Researcher: Which surface does this minibinder cover on its target, a carboxypeptidase regulatory-like domain-containing protein from Collimonas?

The target sequence is: MNKRTLFALSVLMSANLAFAADATQSRLQPTTSGVATYVSGGIGQDESTAIQQAAKDYSLTLEFVIKAAPKDEFTSDVQVKVSDAKHNSVLDTVSKGPFLLAQLPAGRYHIDAIKNGQTKAHDVTIKPGSHQHIMFEWSE

The starting binder is: MTDEDYEEVIEFYDKVKHVLLRNSDSGNLIISYEINDKKDIVYIYAEDPEEEKEVVMTFEEFKENKDFIFDYFTKQ

Co-folded model of the target and the binder:
Amino acid sequence: MNKRTLFALSVLMSANLAFAADATQSRLQPTTSGVATYVSGGIGQDESTAIQQAAKDYSLTLEFVIKAAPKDEFTSDVQVKVSDAKHNSVLDTVSKGPFLLAQLPAGRYHIDAIKNGQTKAHDVTIKPGSHQHIMFEWSE
Amino acid sequence: MTDEDYEEVIEFYDKVKHVLLRNSDSGNLIISYEINDKKDIVYIYAEDPEEEKEVVMTFEEFKENKDFIFDYFTKQ
Repeated sequence: MNKRTLFALSVLMSANLAFAADATQSRLQPTTSGVATYVSGGIGQDESTAIQQAAKDYSLTLEFVIKAAPKDEFTSDVQVKVSDAKHNSVLDTVSKGPFLLAQLPAGRYHIDAIKNGQTKAHDVTIKPGSHQHIMFEWSE
Repeated sequence: MTDEDYEEVIEFYDKVKHVLLRNSDSGNLIISYEINDKKDIVYIYAEDPEEEKEVVMTFEEFKENKDFIFDYFTKQ
């Protein structure tokens, strides 16, 4: 008499929990391109909350806004070009929302953010265990 | 529950950001912060076409000087 029903029930419960936890992340799938891992989004409240919570897992967060009244508005379709200290391109993509998260190796980088033909530039040093957030603003 | 200090820096940054964005007509701000896992460096940066400002300090120095830092970034 060694038939125990407990083991079968435990296996089924574990599978259901794993499946439910995966559903929120399926909309913000990161891309790996060479040394960079990145994701962009934040259109709509659910996606904005998810991408801002995910930012803690990335070394760099870029935020994009446009001057507007009474306050600035989020914008998207920003071309982001990141080069390393040797001037090699390590990221070249177009934002899919007002946020772009990037995981980059430690080092010095130059960022160009381009919206409607206007380039904003910023230099950043990525350090182990650091998280940086940069907001770029454009005029209309 | 260990990261109240991170949230304190983020909340401060957001207050500075909102004031700068509301009060600036330039449409050319870049505003940023850096936090490290050790919580021993707080970095805050803002620029527009005419000037740039930055602070770098320990978290203890940040806590003791928040009003001064806020005025430094937000008064022109």

Modeller: It covers an exposed strand and the sheet face beside it. Binder strand 1 pairs antiparallel with target H131 to E137, while binder helix 1 lies across target H133, M135 and E63. Every structure and binding outcome here comes from computation, with none measured experimentally.

Researcher: What happens with Y13R in helix 1, plus I31T and Y33H in strand 1?

Modeller: That variant is predicted to bind far worse than the start. R13 still rests on target H133 and adds a hydrogen bond. T31 and H33 keep their backbone pairing but lose side-chain packing on target M135 and H133, and the pose shifts. Pairing alone may be insufficient, though no mutation is isolated.

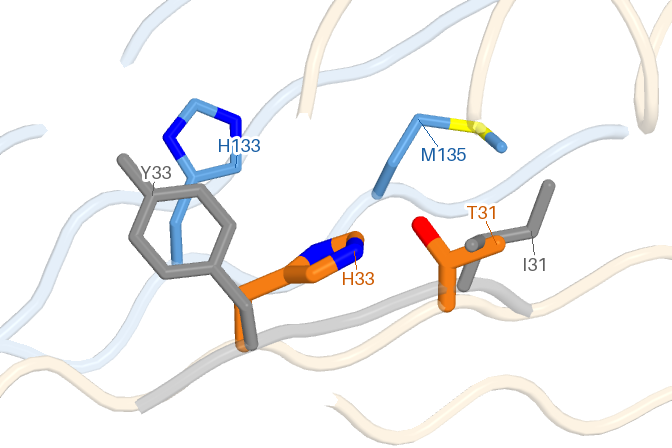
I31T and Y33H beside target H133 and M135, with old side chains gray, new ones orange and target residues blue. Throughout, dashed lines are the polar contacts of just the one model drawn; the discussion ignores those that don't recur across predictions.

Researcher: And D37E, in the loop after strand 1?

Modeller: Predicted binding is about the same. The longer acid keeps the backbone hydrogen bond to target G129 but stops packing against it, and the pose moves. The start remains the running best.

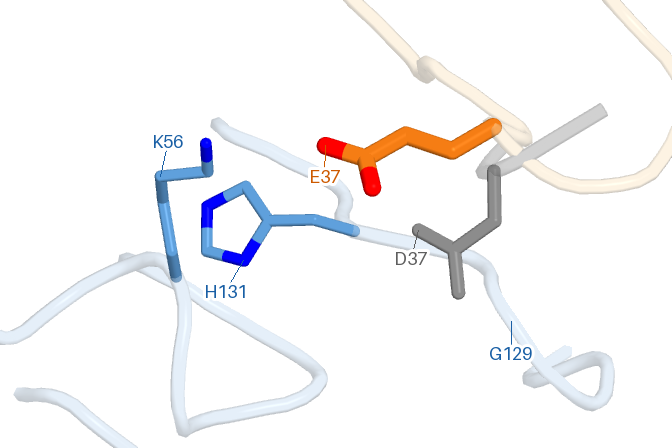
D37E with target K56, G129 and H131.

Researcher: How about Y13V and K17P in helix 1, with E47Y in strand 2?

Modeller: Together they are predicted to bind far worse, and no reliable pose emerges. Y13 covered target H133, K17 formed a salt bridge with target E63, and E47 only grazed target H122. Proline removes the charge and tends to break helices, so it is one plausible cause.

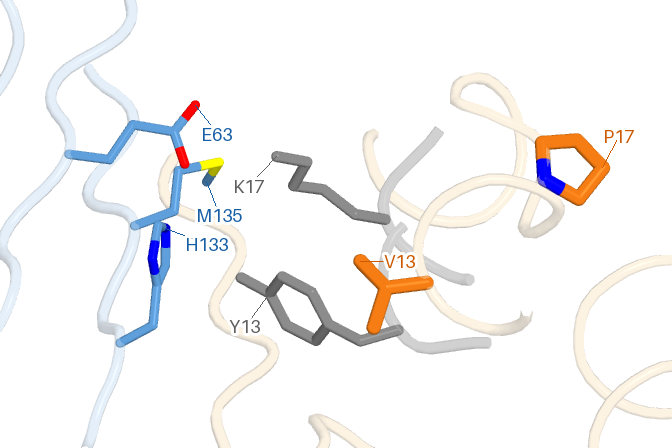
Y13V and K17P laid onto the earlier pose, near target E63, H133 and M135.

Researcher: What does L21I do, further along that helix?

Modeller: It leaves predicted binding essentially unchanged. The backbone hydrogen bond to target K67 persists, while packing moves from target M135 and E137 to target D72. Either hydrophobic shape seems tolerated, and leucine stays.

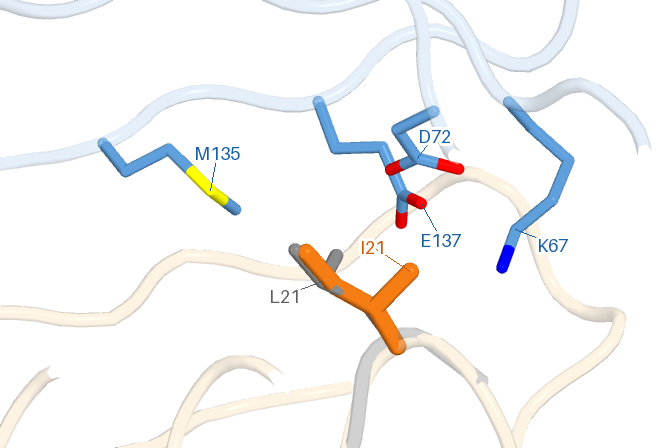
L21I among target K67, D72, M135 and E137.

Researcher: And E7F, early in the helix?

Modeller: The prediction is level with the running best. Neither side chain holds steady contact with the target, so the ring apparently has nothing to bury against. Binder Y6 gains packing on target K56 without evident benefit.

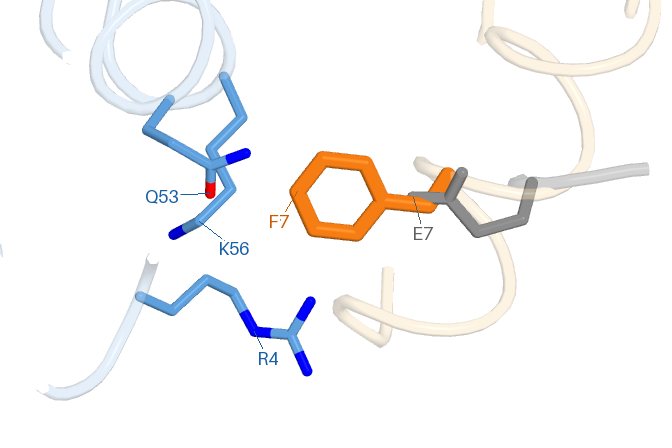
E7F with target R4, Q53 and K56.

Researcher: What about G27H before strand 1, with E34K and I35E within it?

Modeller: This variant is predicted to bind far worse, and its placement is uncertain. G27 and I35 made backbone hydrogen bonds to target S139 and H131, and E34 had a salt bridge with target K127. Lysine there could repel K127, but the mutations' effects cannot be separated.

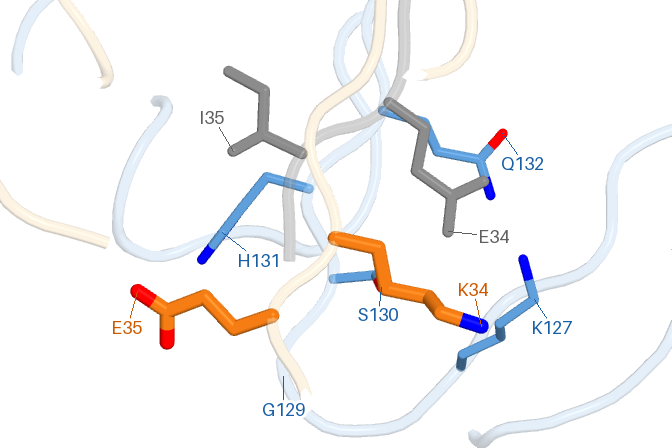
E34K and I35E laid onto the earlier pose, near target K127, S130, H131 and Q132.

Researcher: Suppose the strands carry S32Y, Y33N and E47S.

Modeller: Then the binder is predicted to bind far worse. Y32 adds target H122 to serine's contact with I134, but binder I30 and Y45 lose H122, and S47 makes no steady contact. N33 keeps its backbone pairing without covering target H133. Crowding at 32 or the missing ring at 33 could be responsible.

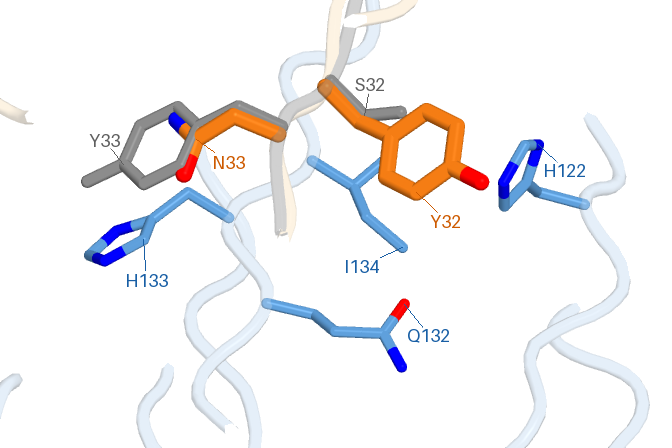
S32Y and Y33N beside target H122, Q132, H133 and I134.

Researcher: Does S24N, in the loop after helix 1, change anything?

Modeller: No appreciable difference in binding is predicted. Both residues reach target K67 through their backbone, which probably makes this polar swap unimportant. Serine stays.

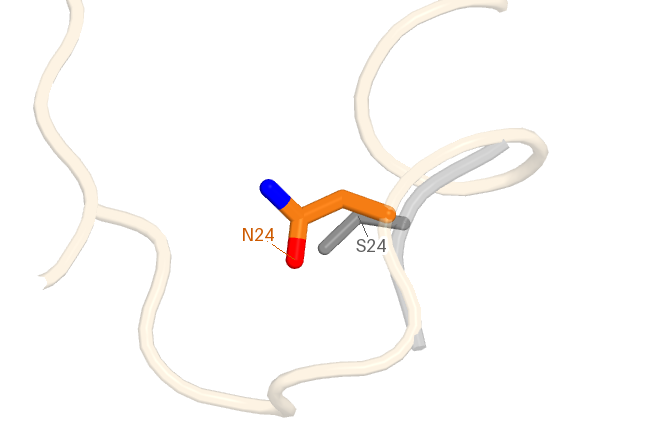
S24N, with no target residue close enough to draw.

Researcher: What of I10Q in helix 1, with L29M and I30T in strand 1?

Modeller: The combination is predicted to bind better and becomes the running best. Where I10 had no steady contact, glutamine's amide hydrogen-bonds to the backbone of target Q52. M29 keeps its backbone bonds to target E137 but loses packing there, and T30 gives up packing on target H122 and F136.

Elsewhere, binder D3 and Y6 settle against target K56, and Y13 hydrogen-bonds to target E63. A better-seated helix may outweigh the lost packing, but no single mutation can take the credit.

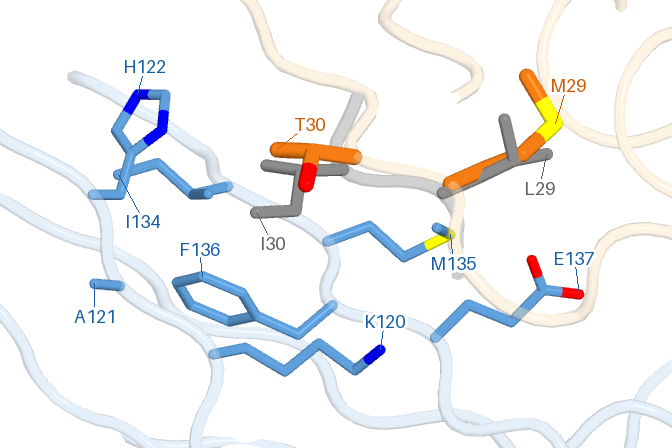
L29M and I30T near target H122, I134, M135, F136 and E137.

Researcher: On that background, how does G27D fare?

Modeller: It is predicted to bind worse. Aspartate leans on target S139 in place of glycine's backbone hydrogen bond, and binder M29 loses its backbone pairing with target E137. A side chain may disturb the turn into the strand.

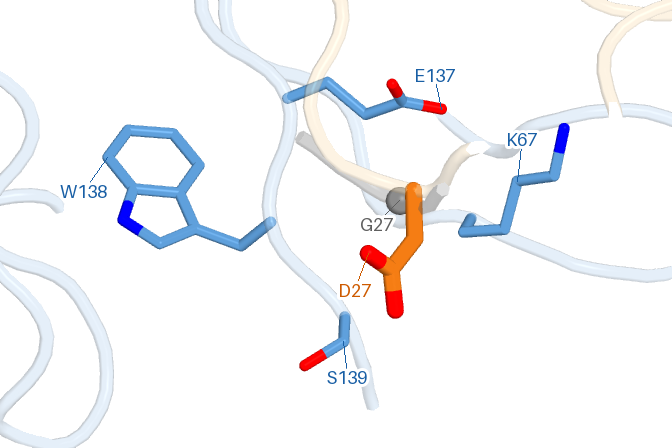
G27D with target K67, E137, W138 and S139.

Researcher: And Y13F with M29L and the loop mutation K39E?

Modeller: Compared with the running best, that is predicted to bind worse. F13 still packs on target H133 but lacks the hydroxyl that bonded to target E63 and H133. L29 adds packing on target M135 and E137, and E39 forms a salt bridge with target K127 where lysine had no steady contact. The hydroxyl might matter, but these contacts don't settle the cause.

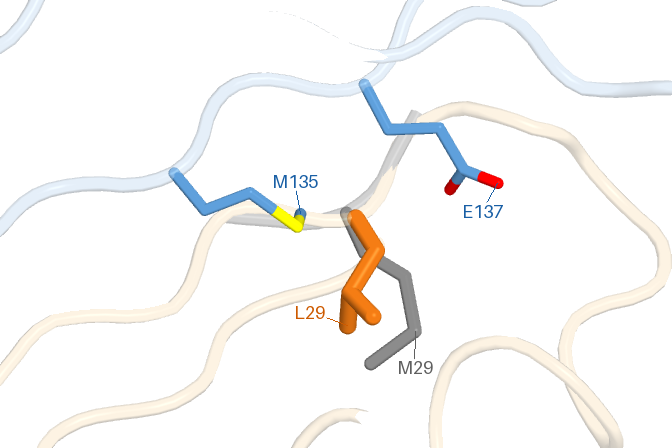
M29L beside target M135 and E137.

Researcher: What comes of L21K in the helix, with E34Y and N36D in strand 1?

Modeller: They are predicted to bind far worse, with no dependable pose. L21 lay against target D72 and M135, E34 against S130 and Q132, and N36 hydrogen-bonded to the backbone of target P128. Charge beside methionine, added bulk at 34 or losing asparagine's hydrogen-bond donor could each contribute.

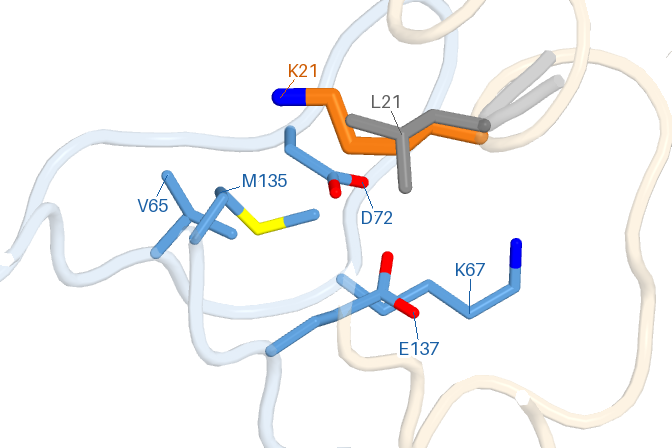
L21K among target V65, K67, D72, M135 and E137.

Researcher: How about N28W in the loop, with I31K and I35N in the strand?

Modeller: The variant is predicted to bind far worse and cannot be placed reliably. N28 hydrogen-bonded to target K120, I31 packed on target M135, and I35 paired with target H131. Burying lysine against methionine is probably costly, although the other mutations also change size or polarity sharply.

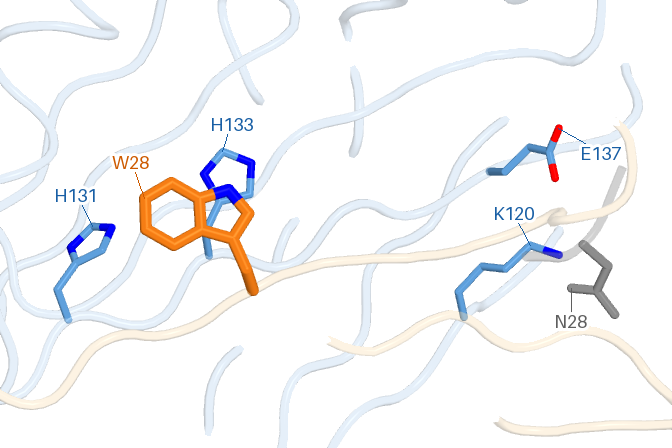
N28W laid onto the earlier pose, with target K120, H131, H133 and E137.

Researcher: What does Y13G do alone?

Modeller: By itself it is predicted to bind far worse, leaving the pose unresolved. Glycine removes the ring on target H133 and the hydrogen bonds to target E63 and H133. It may also loosen the helix.

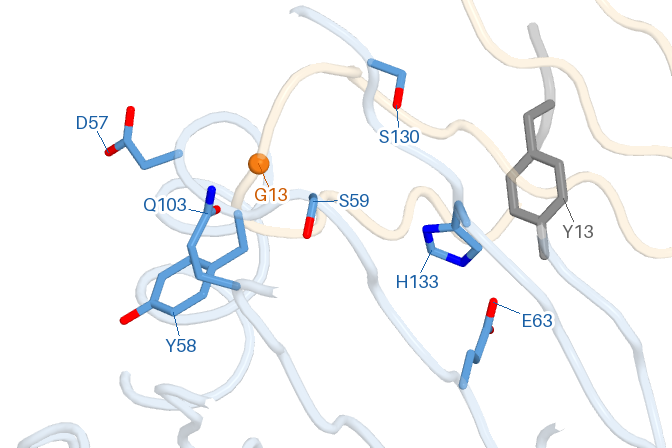
Y13G laid onto the earlier pose, near target E63 and H133.

Researcher: And G27A?

Modeller: With alanine it is predicted to bind worse. The backbone hydrogen bond to target S139 disappears, and the new residue only brushes target K67 and E137. Since aspartate loses the same bond, the loop probably needs a conformation that glycine adopts most easily.

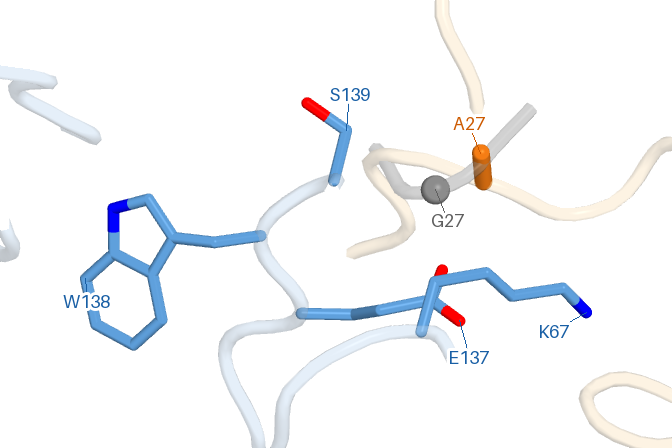
G27A with target K67, E137, W138 and S139.

Researcher: What about I31M in strand 1?

Modeller: This mutation is predicted to bind better and is carried forward. Like isoleucine, methionine pairs with target M135 and packs against it, so the gain may reflect a closer fit by a flexible, unbranched chain. Binder M29 regains packing on target E137, and E34 hydrogen-bonds to target S130 again. Y13 loses its hydrogen bonds, suggesting they are dispensable here.

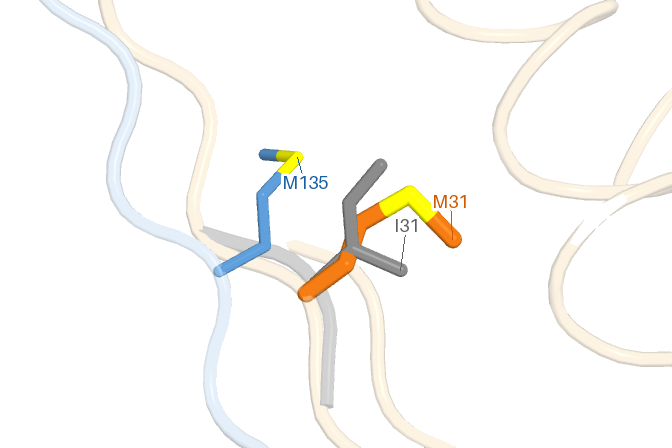
I31M beside target M135.

Researcher: Which design comes out best overall?

Modeller: The one carrying I10Q, L29M, I30T and I31M. It is predicted to bind better than the start, with a confidently modelled interface.

Its sequence is: MTDEDYEEVQEFYDKVKHVLLRNSDSGNMTMSYEINDKKDIVYIYAEDPEEEKEVVMTFEEFKENKDFIFDYFTKQ

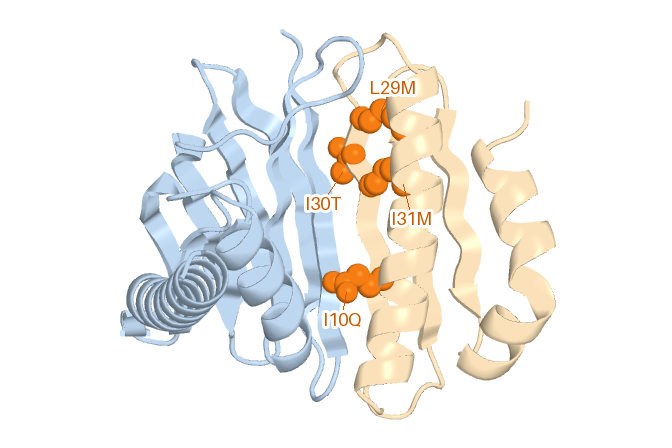
The final complex, with the target pale blue, the binder pale orange and side chains that differ from the start as orange spheres.

Researcher: So what does this target want from a binder?

Modeller: The predictions favor backbone pairing from binder 29, 31, 33 and 35 to target E137, M135, H133 and H131, flanked by glycine at 27 reaching target S139 and an acidic residue at 37 reaching G129.

Over that strand, they favor hydrophobic side chains at binder 21, 29 and 31 around target M135, particularly methionine at 31, and tyrosines at 13 and 33 against target H133. The best design also matches binder K17 to target E63, E34 to K127 and N28 to K120, though these were only changed in groups. Positions 7, 21, 24 and 37 tolerate the single substitutions tried.

The clearest things to avoid are a side chain at 27 and glycine at 13. With less certainty, since they appear only in combinations, the predictions also disfavor proline at 17, polar or charged residues at 31, bulk at 32, smaller polar residues at 33 and charge reversal at 34.